The target is a phage protein.

Target sequence: MGTAKYDHPGFVADTGVQGRFVIGVWCPHGFPAHIHIGRFRPGAPAEPNLRLRIPDGVFQSISDDMEKLCRRALGQAIEENLLIDVDGAYQETRFRIDAVPWAGPLQPLIPA

Starting antibody Fv, with the heavy chain (HC) and light chain (LC) each numbered sequentially: VH: QVQLVQSGAEVKKPGASVKLSCKASGYNITDYVLHWVRQAPGQSLEWLGWIYFENGETQYSQKFQDRVTITRDTSARTSYMELSSLRSGDTAVYFCAREGDNPVIFYLAYWGKGTLVTVSS VL: DIQMTQSPDSLAVSLGERATINCKSSQSLLWSMFNKNLLAWYQQKPGQPPKVLIYWASNRASGVPDRFSASGSGTDFTLTISSLQAADVAVYYCHQSLTGTWTFGQGTKVEIK

Structure prediction before any mutation:
């Protein structure tokens, strides 16, 4: 269990034909460790059925802010066709630092 | 400006049904769920269910699922809530309410003024 | 359904004093994806619909005065009015949205002593 607590930054993405997704970052030790993706559900919180694990040291080696990190995770998920089954059984894969950030609109979960 | 305008008060006998309406304006109604919540005199709030205008999907309270039906008419910008087999305990003010502008925050930001339904013999 | 229990049922507080309302849920309200507790607080004055004060257990809604604050996590939550004003006389409800079926607490009536 991590020793520091942080708000997990998060976004909603509308990918068009693949649907709407909720994307969040789990920071159990004060830095990102997992990126969660779940299908947006009206009236109910998303389930984090897709998780991208950030290997130790990877986040420290990049200059991404939380938004760009989420864009890379979504880009990877689209590229690898992971969003097709995000409603189903749990999926976990390794986050790819070289994934192309998805360019579409993201709506942050915490209002400005 | 988000507005939720509700139908007028109703007086019903036990065993009857009531169908209430809530007309929404000031926003794109297909983007949000609309909730129905009631409050008996002097009592707490009770959630009845929600409807998603986009596709008509509903979720109901377990307590009311056998007696409540929530529908919508998108062209009329109106949701309806029908409660059947009325009993005196159903006397309450019935509110419609819309979720907040960011729908993943999950709270009820905009409320109608409510419709009083009185069930008496 | 998740049970929501508030305490006290009613509370009398002198003007300018602190009012504290507790809410307890029968299950954790943690939305693990974002580490947010899906707990809201509402204020309801007589003859009016409820008005949201707090969302995600601790976030003040727009236009809500700074004297309203809230905290808690898991199953135990608190709403605090730091300096009670006459306008704060109302019934306060906690509310969970974690499950697909939403639940309110029974309410806490706040009065001036």
């Amino acid at each position: 269990m991590g020793t520091a607590k942080y708000d997990h930054p998060g976004f909603v993405a509308d990918t068009g034909v693949q649907g709407r997704f909720v994307i969040g970052v789990w920071c159990p030790h004060g830095f990102p460790a997992h990126i969660h993706i779940g299908r947006f559900r009206p009236g109910a919180p998303a389930e984090p059925n897709l998780r991208l694990r950030i290997p130790d040291g990877v986040f420290q080696s990049i200059s991404d802010d939380m938004e760009k990190l989420c864009r890379r995770a979504l880009g990877q998920a689209i590229e690898e066709n992971l969003l097709i089954d995000v409603d189903g059984a749990y999926q976990e894969t390794r986050f790819r630092i070289d994934a192309v950030p998805w360019a579409g609109p993201l709506q942050p979960l915490i209002p400005a | 400006q988000v507005q939720l305008v509700q139908s007028g008060a109703e007086v019903k006998k036990p065993g009857a049904s009531v169908k209430l309406s809530c007309k929404a304006s000031g926003y794109n109604i297909t983007d949000y769920v609309l909730h129905w919540v009631r409050q008996a005199p002097g009592q707490s709030l009770e959630w009845l269910g929600w409807i998603y205008f986009e596709n008509g999907e509903t979720q109901y309270s377990q307590k009311f699922q056998d007696r409540v039906t929530i529908t919508r008419d998108t062209s009329a910008r109106t949701s309806y809530m029908e409660l059947s087999s009325l009993r005196s305990g159903d006397t309450a003010v019935y509110f419609c309410a819309r979720e907040g502008d960011n729908p993943v925050i999950f709270y009820l930001a905009y409320w109608g003024k409510g419709t009083l339904v009185t069930v008496s013999s | 359904d998740i049970q929501m229990t508030q305490s006290p049922d009613s509370l009398a507080v002198s003007l300018g004093e602190r009012a504290t309302i507790n809410c307890k849920s029968s299950q954790s309200l943690l939305w693990s994806m974002f580490n947010k507790n899906l707990l809201a607080w509402y204020q309801q004055k007589p003859g009016q619909p409820p008005k949201v004060l707090i969302y995600w257990a601790s976030n003040r809604a727009s236009g809500v005065p700074d004297r309203f604050s809230a905290s808690g996590s898991g199953t135990d939550f608190t709403l605090t009015i730091s300096s009670l004003q006459a306008a704060d006389v109302a019934v306060y409800y906690c509310h969970q949205s974690l499950t697909g079926t939403w639940t309110f607490g029974q309410g806490t009536k706040v009065e001036i002593k």

Every effect comes from comparing predicted interfaces, so structures and outcomes alike are computed rather than measured.

## Mutant 1

HC P103F, LC W31Y and LC F34V are made together in the starting design, the first baseline. HC P103 rests against target F40. LC W31 contacts target V22 and P45 and hydrogen-bonds to the A46 backbone, while LC F34 covers target G10, V22, I23, G24 and L109.

The modelled interface deteriorates sharply, and the baseline stays. No reliable binding pose emerges, and the loss cannot be assigned to any one replacement.

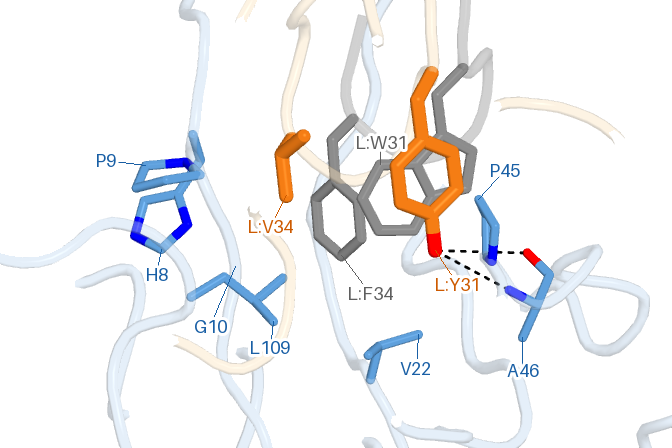
LC F34V and LC W31Y, with old side chains in gray, new ones in orange, and target residues including G10, V22, P45 and L109 in blue. These views use one predicted model apiece and draw its polar contacts as dashes; the text follows the consensus of the predictions, so the two can differ.

## Mutant 2

HC F106R replaces a phenyl ring that lies along target G43, A44 and P45.

The calculation strongly disfavors this mutant, which is discarded. Its placement on the target is uncertain, but these small, uncharged loop residues probably offer little to compensate for burying arginine's charge.

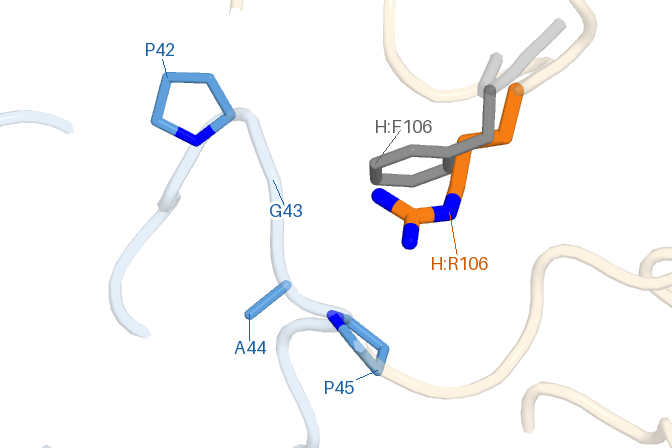
HC F106R beside target P42, G43, A44 and P45.

## Mutant 3

This mutant combines HC Y52Q, LC L38N and LC Y55F. HC Y52 sits against target P42 and LC L38 against target P45, while framework residue LC Y55 only grazes target P111.

The combination is heavily disfavored and is dropped. There is no dependable pose to inspect. Placing polar amides beside the target's prolines may cost nonpolar packing, although no replacement is tested alone.

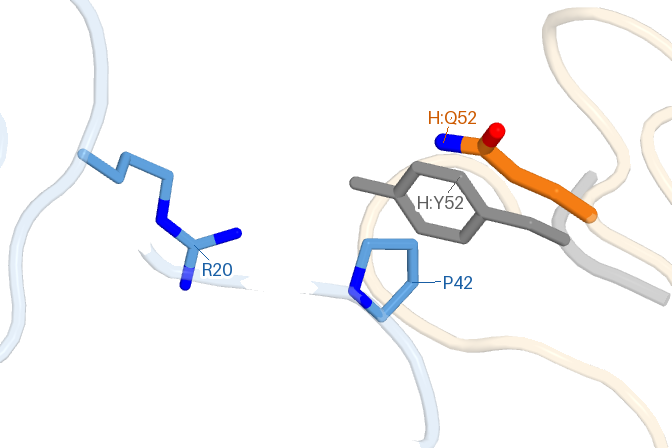
HC Y52Q near target R20 and P42, with the mutant laid onto the earlier design's pose.

## Mutant 4

LC W102S removes a CDR-L3 tryptophan that hydrogen-bonds to the backbone of target G43.

The calculation is essentially indifferent, so the baseline keeps tryptophan. Serine makes no lasting contact, and HC V104 loses its packing against target V12. Neither that packing nor the hydrogen bond appears essential.

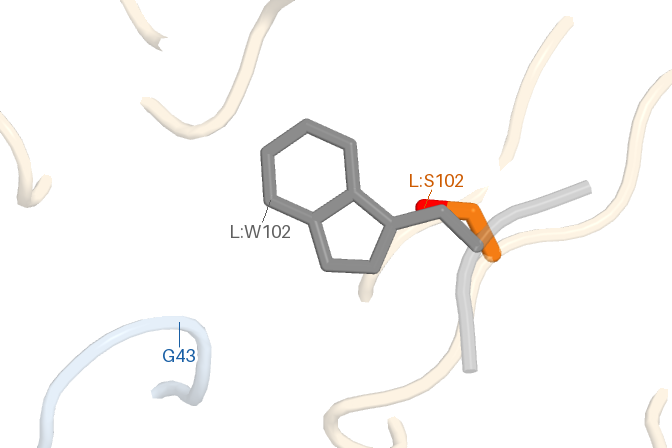
LC W102S beside target G43.

## Mutant 5

HC Y52L exchanges the aromatic ring on target P42 for a branched aliphatic side chain.

A large deterioration of the modelled interface follows, and tyrosine is retained. The antibody has no well-defined pose. Hydrophobicity alone seems insufficient here, perhaps because a flat aromatic face suits the proline ring better.

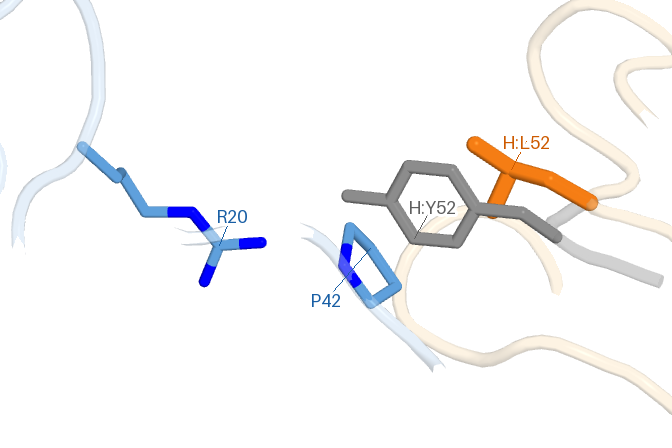
HC Y52L near target R20 and P42.

## Mutant 6

LC W31R replaces the tryptophan that contacts target V22 and P45 and hydrogen-bonds to the A46 backbone.

This replacement is strongly disfavored by the calculation and is not kept. Without a trustworthy pose, the reason is tentative: arginine can donate hydrogen bonds, but it brings a charge and lacks the broad indole surface that meets the proline.

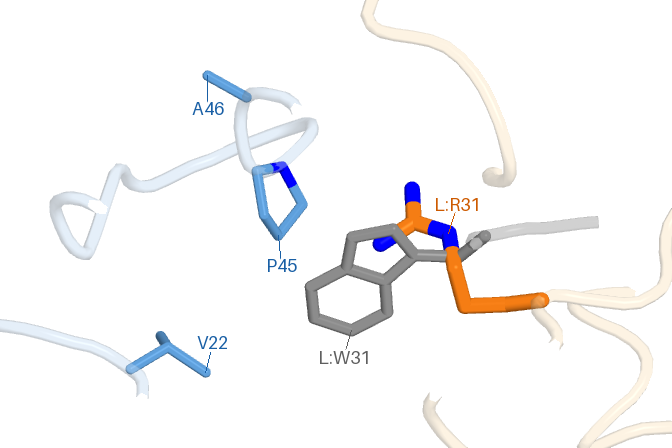
LC W31R with target V22, P45 and A46.

## Mutant 7

HC P103L and HC F106G accompany LC M33F. HC P103 contacts target F40, and HC F106 follows the target loop from G43 to P45. LC M33 nestles among target V22, I23, H36, I37, A46 and P48.

The modelled interface deteriorates, leaving the baseline in place. The new contacts cannot be established. Deleting the ring at HC 106 or substituting a rigid ring for flexible methionine could each disturb packing, but their effects cannot be separated from that of HC P103L.

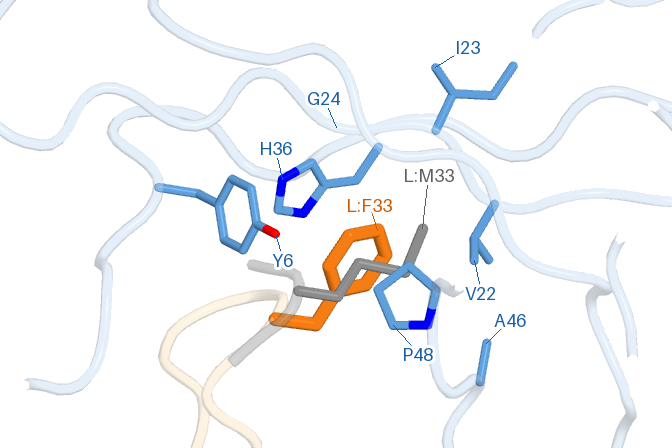
LC M33F among target residues including V22, I23, H36 and P48.

## Mutant 8

LC F34L trims the side chain that covers target G10, V22, I23, G24 and L109.

The calculation favors this mutant, and it becomes the baseline. Leucine packs against target P9, V22 and L109. Nearby, LC S32 gains a backbone hydrogen bond to target H36, and LC M33 reaches target G38. In exchange, LC W31 loses contact with target V22, LC M33 leaves target A46, and LC W102 gives up its hydrogen bond to target G43. A smaller but still hydrophobic residue may let CDR-L1 settle more closely against the strand carrying H36.

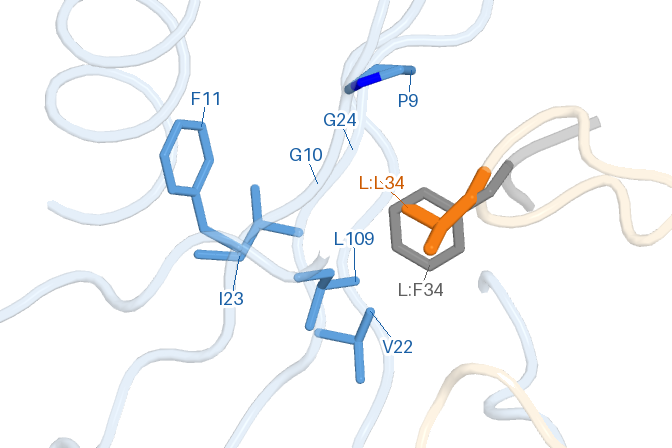
LC F34L with target residues including P9, G10, V22 and L109.

## Mutant 9

HC V104I, HC F106V and LC W31L are introduced together. HC V104 touches target F40 and L109, and HC F106 lies along target G43 to P45. LC W31 contacts target P45 and A46, hydrogen-bonding to the latter's backbone.

The modelled interface deteriorates greatly, and none of the replacements is carried forward. No clear pose is found. The loss of aromatic surface along the target loop, and of the indole's hydrogen-bond donor, is a plausible but unproven cause.

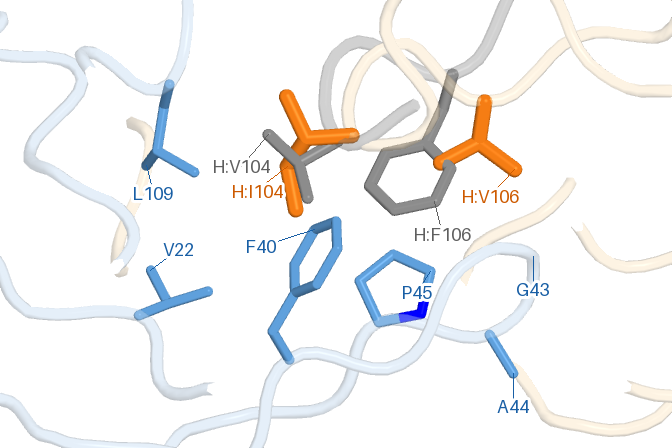
HC V104I and HC F106V with target residues including F40, G43, P45 and L109.

## Mutant 10

Here the replacements are HC Y52A, LC M33Y and LC L98V. HC Y52 meets target P42, and LC M33 fits among target V22, I23, H36, I37, G38 and P48. LC L98 only brushes target P45.

The calculation disfavors this set by a wide margin, so the baseline stands. The pose is unresolved. Alanine removes the ring beside P42, and tyrosine may crowd the methionine site, but neither can be singled out.

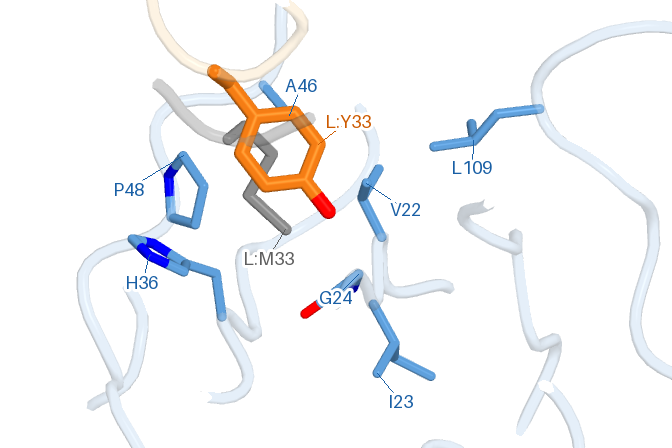
LC M33Y among target residues including V22, I23, H36 and P48.

## Mutant 11

HC Y52W is combined with LC S32D and LC A61L. HC Y52 rests on target P42, LC S32 makes a backbone hydrogen bond to target H36, and LC A61 has no persistent target contact.

The modelled interface improves, and all three replacements enter the baseline. HC W52 still contacts target P42. LC D32 keeps the backbone bond, packs against target P48 and forms a salt bridge with target R51, while LC L61 remains unengaged.

Elsewhere, HC E57 forms a salt bridge with target R41, and HC W50 trades packing on target P42 for a hydrogen bond to the G43 backbone. LC L34 gains contact with target G10, and HC F106 loses target G43. The larger ring and new charge pairs are likely contributors, though their shares are unknown.

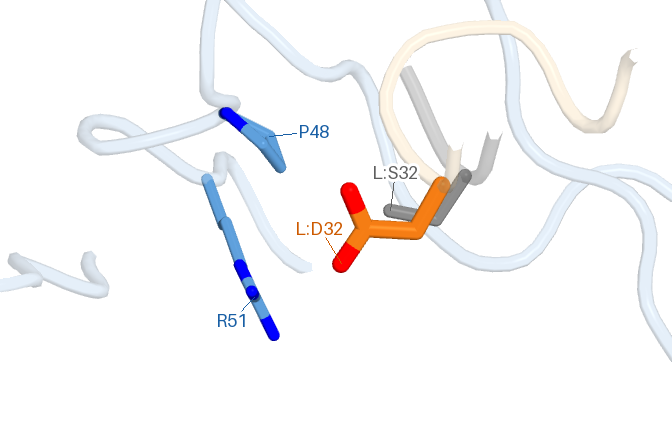
LC S32D with target P48 and R51.

## Mutant 12

LC L98F enlarges a CDR-L3 residue that lies just within reach of target P45.

The mutant is disfavored by the calculation, and leucine stays. Phenylalanine makes the same marginal contact, while LC W102 now packs against target G43. These contacts do not explain the decline.

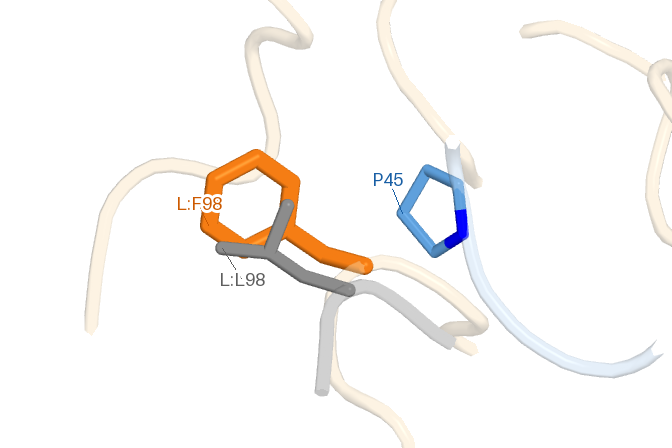
LC L98F near target P45.

## Mutant 13

LC G100Y adds a large side chain where glycine only skims target G43.

The modelled interface deteriorates severely, and glycine is kept. Tyrosine does contact target A44, and HC E99 gains a hydrogen bond to the target G43 backbone, so added contacts are no guarantee of improvement. CDR-L3 may need glycine's small size or backbone freedom.

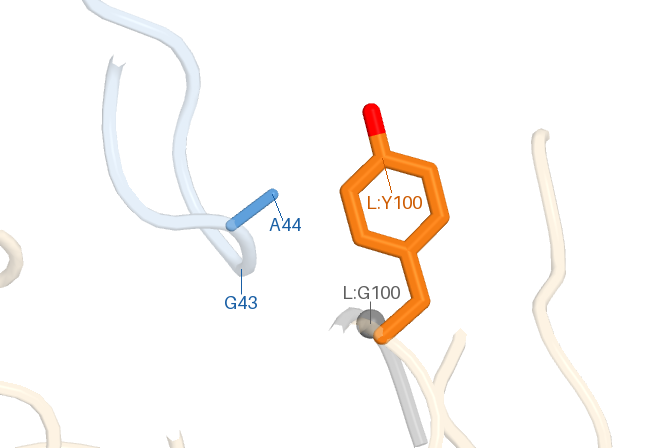
LC G100Y beside target G43 and A44.

## Mutant 14

LC S97D puts a negative charge at a position in glancing contact with target P45.

The calculation strongly disfavors the replacement, which is set aside. Aspartate remains at the fringe of P45. HC V104 shifts from target F40 to V22, LC L34 loses target G10, and LC Y55 loses its packing against target I110. A carboxylate with no partner on the target may unsettle the surrounding loops.

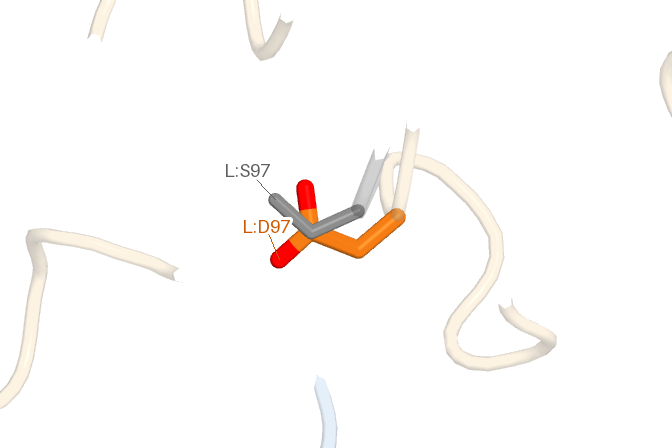
LC S97D, with no target residue close enough to be drawn.

## Mutant 15

LC K36T removes the lysine that forms a salt bridge with target D7.

The modelled interface holds about level, and the baseline retains lysine. Threonine has no stable target contact, while LC L34 gains packing against target G24. The salt bridge may contribute little, as is common near solvent, or the new packing may offset its loss.

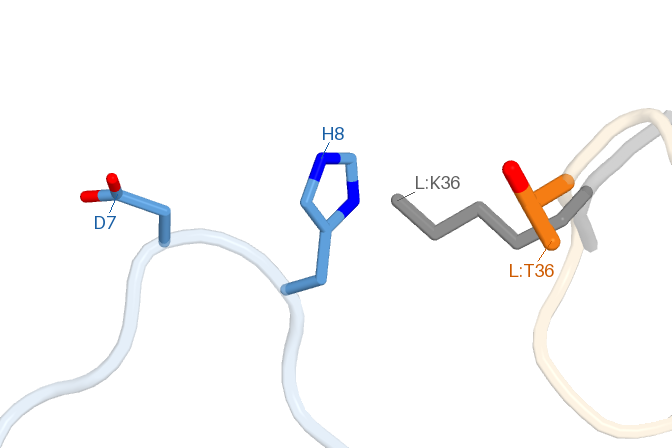
LC K36T near target D7 and H8.

## Mutant 16

HC E99R reverses the charge of a CDR-H3 residue that lightly touches target G43.

This mutant is heavily disfavored, so glutamate remains. Arginine only grazes target F40 and P42. LC M33 regains target A46 but loses a backbone hydrogen bond to target H36, while HC V104 leaves target F40 and LC L34 leaves target G10. The spread of these changes suggests that the longer, positive side chain alters how both chains sit.

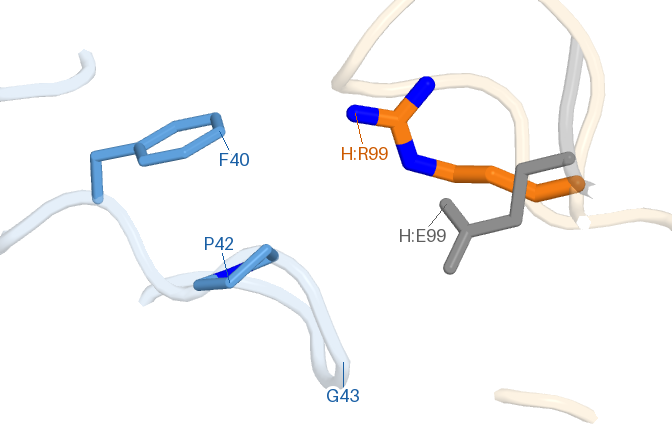
HC E99R with target F40, P42 and G43.

## Mutant 17

HC P103G replaces the rigid proline resting on target F40 with flexible glycine.

The replacement is favored by the calculation and joins the baseline. Glycine itself hardly contacts target F40 and P42, but the contacts around it change. HC N102 gains a hydrogen bond to the target P108 backbone, HC I105 packs against target G43, and HC D31 forms a salt bridge with target R20. HC F106 leaves target A44 and P45, and LC W31 loses its packing against target A46. Releasing the proline's constraint probably allows CDR-H3 to adopt a better-fitting shape.

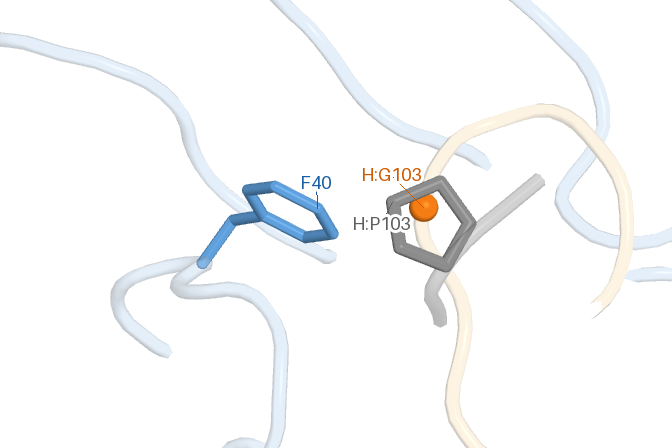
HC P103G beside target F40.

## The resulting design

The best design is mutant 17, which carries HC Y52W and P103G with LC S32D, F34L and A61L. The calculation favors it greatly over the start and predicts its interface with confidence.

Final sequence: VH: QVQLVQSGAEVKKPGASVKLSCKASGYNITDYVLHWVRQAPGQSLEWLGWIWFENGETQYSQKFQDRVTITRDTSARTSYMELSSLRSGDTAVYFCAREGDNGVIFYLAYWGKGTLVTVSS VL: DIQMTQSPDSLAVSLGERATINCKSSQSLLWDMLNKNLLAWYQQKPGQPPKVLIYWASNRLSGVPDRFSASGSGTDFTLTISSLQAADVAVYYCHQSLTGTWTFGQGTKVEIK

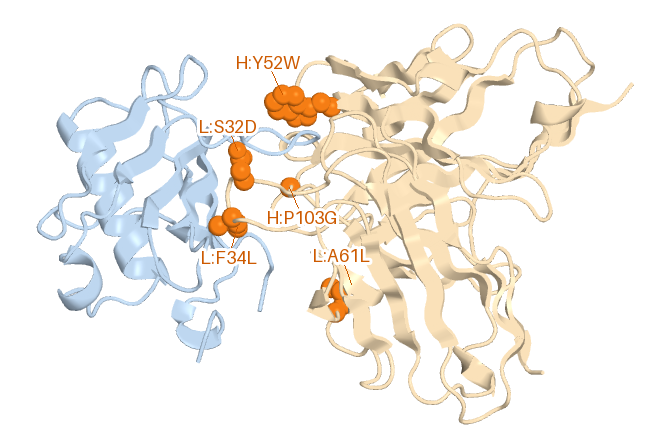
The whole final complex, with the target in pale blue, the binder in pale orange, and side chains that differ from the start as orange spheres.

The predictions favor a binder that surrounds the target loop from P42 to A46 with aromatic and aliphatic side chains. HC V33, W50, W52 and I105 do this together with LC W31 and L38. HC 52 appears to need an aromatic ring against target P42. At LC 31, tryptophan supplies both packing on target P45 and a hydrogen bond to the A46 backbone.

Against the target's strands, the favored arrangement has methionine at LC 33, leucine rather than phenylalanine at LC 34, and backbone hydrogen bonds from LC D32 and M33 to target H36. Target L109 and I110 offer another nonpolar surface, covered in the final model by HC V104 and F106 and by LC Y55 and W56. Glycine is preferred to proline at HC 103 and to tyrosine at LC 100.

Acidic residues appear well suited where target arginines await them, as with HC D31 at R20 and HC E57 at R41. The pairing of LC D32 with target R51 is less certain, since it is not among the final contacts. The salt bridge of LC K36 and the hydrogen bond of LC W102 seem dispensable.

The predictions argue against arginine at HC 99, HC 106 or LC 31, leucine at HC 52, aspartate at LC 97, and added aromatic bulk at LC 98 or LC 100. Several of these positions scarcely meet the target, so light contact should not be taken as freedom to change a residue.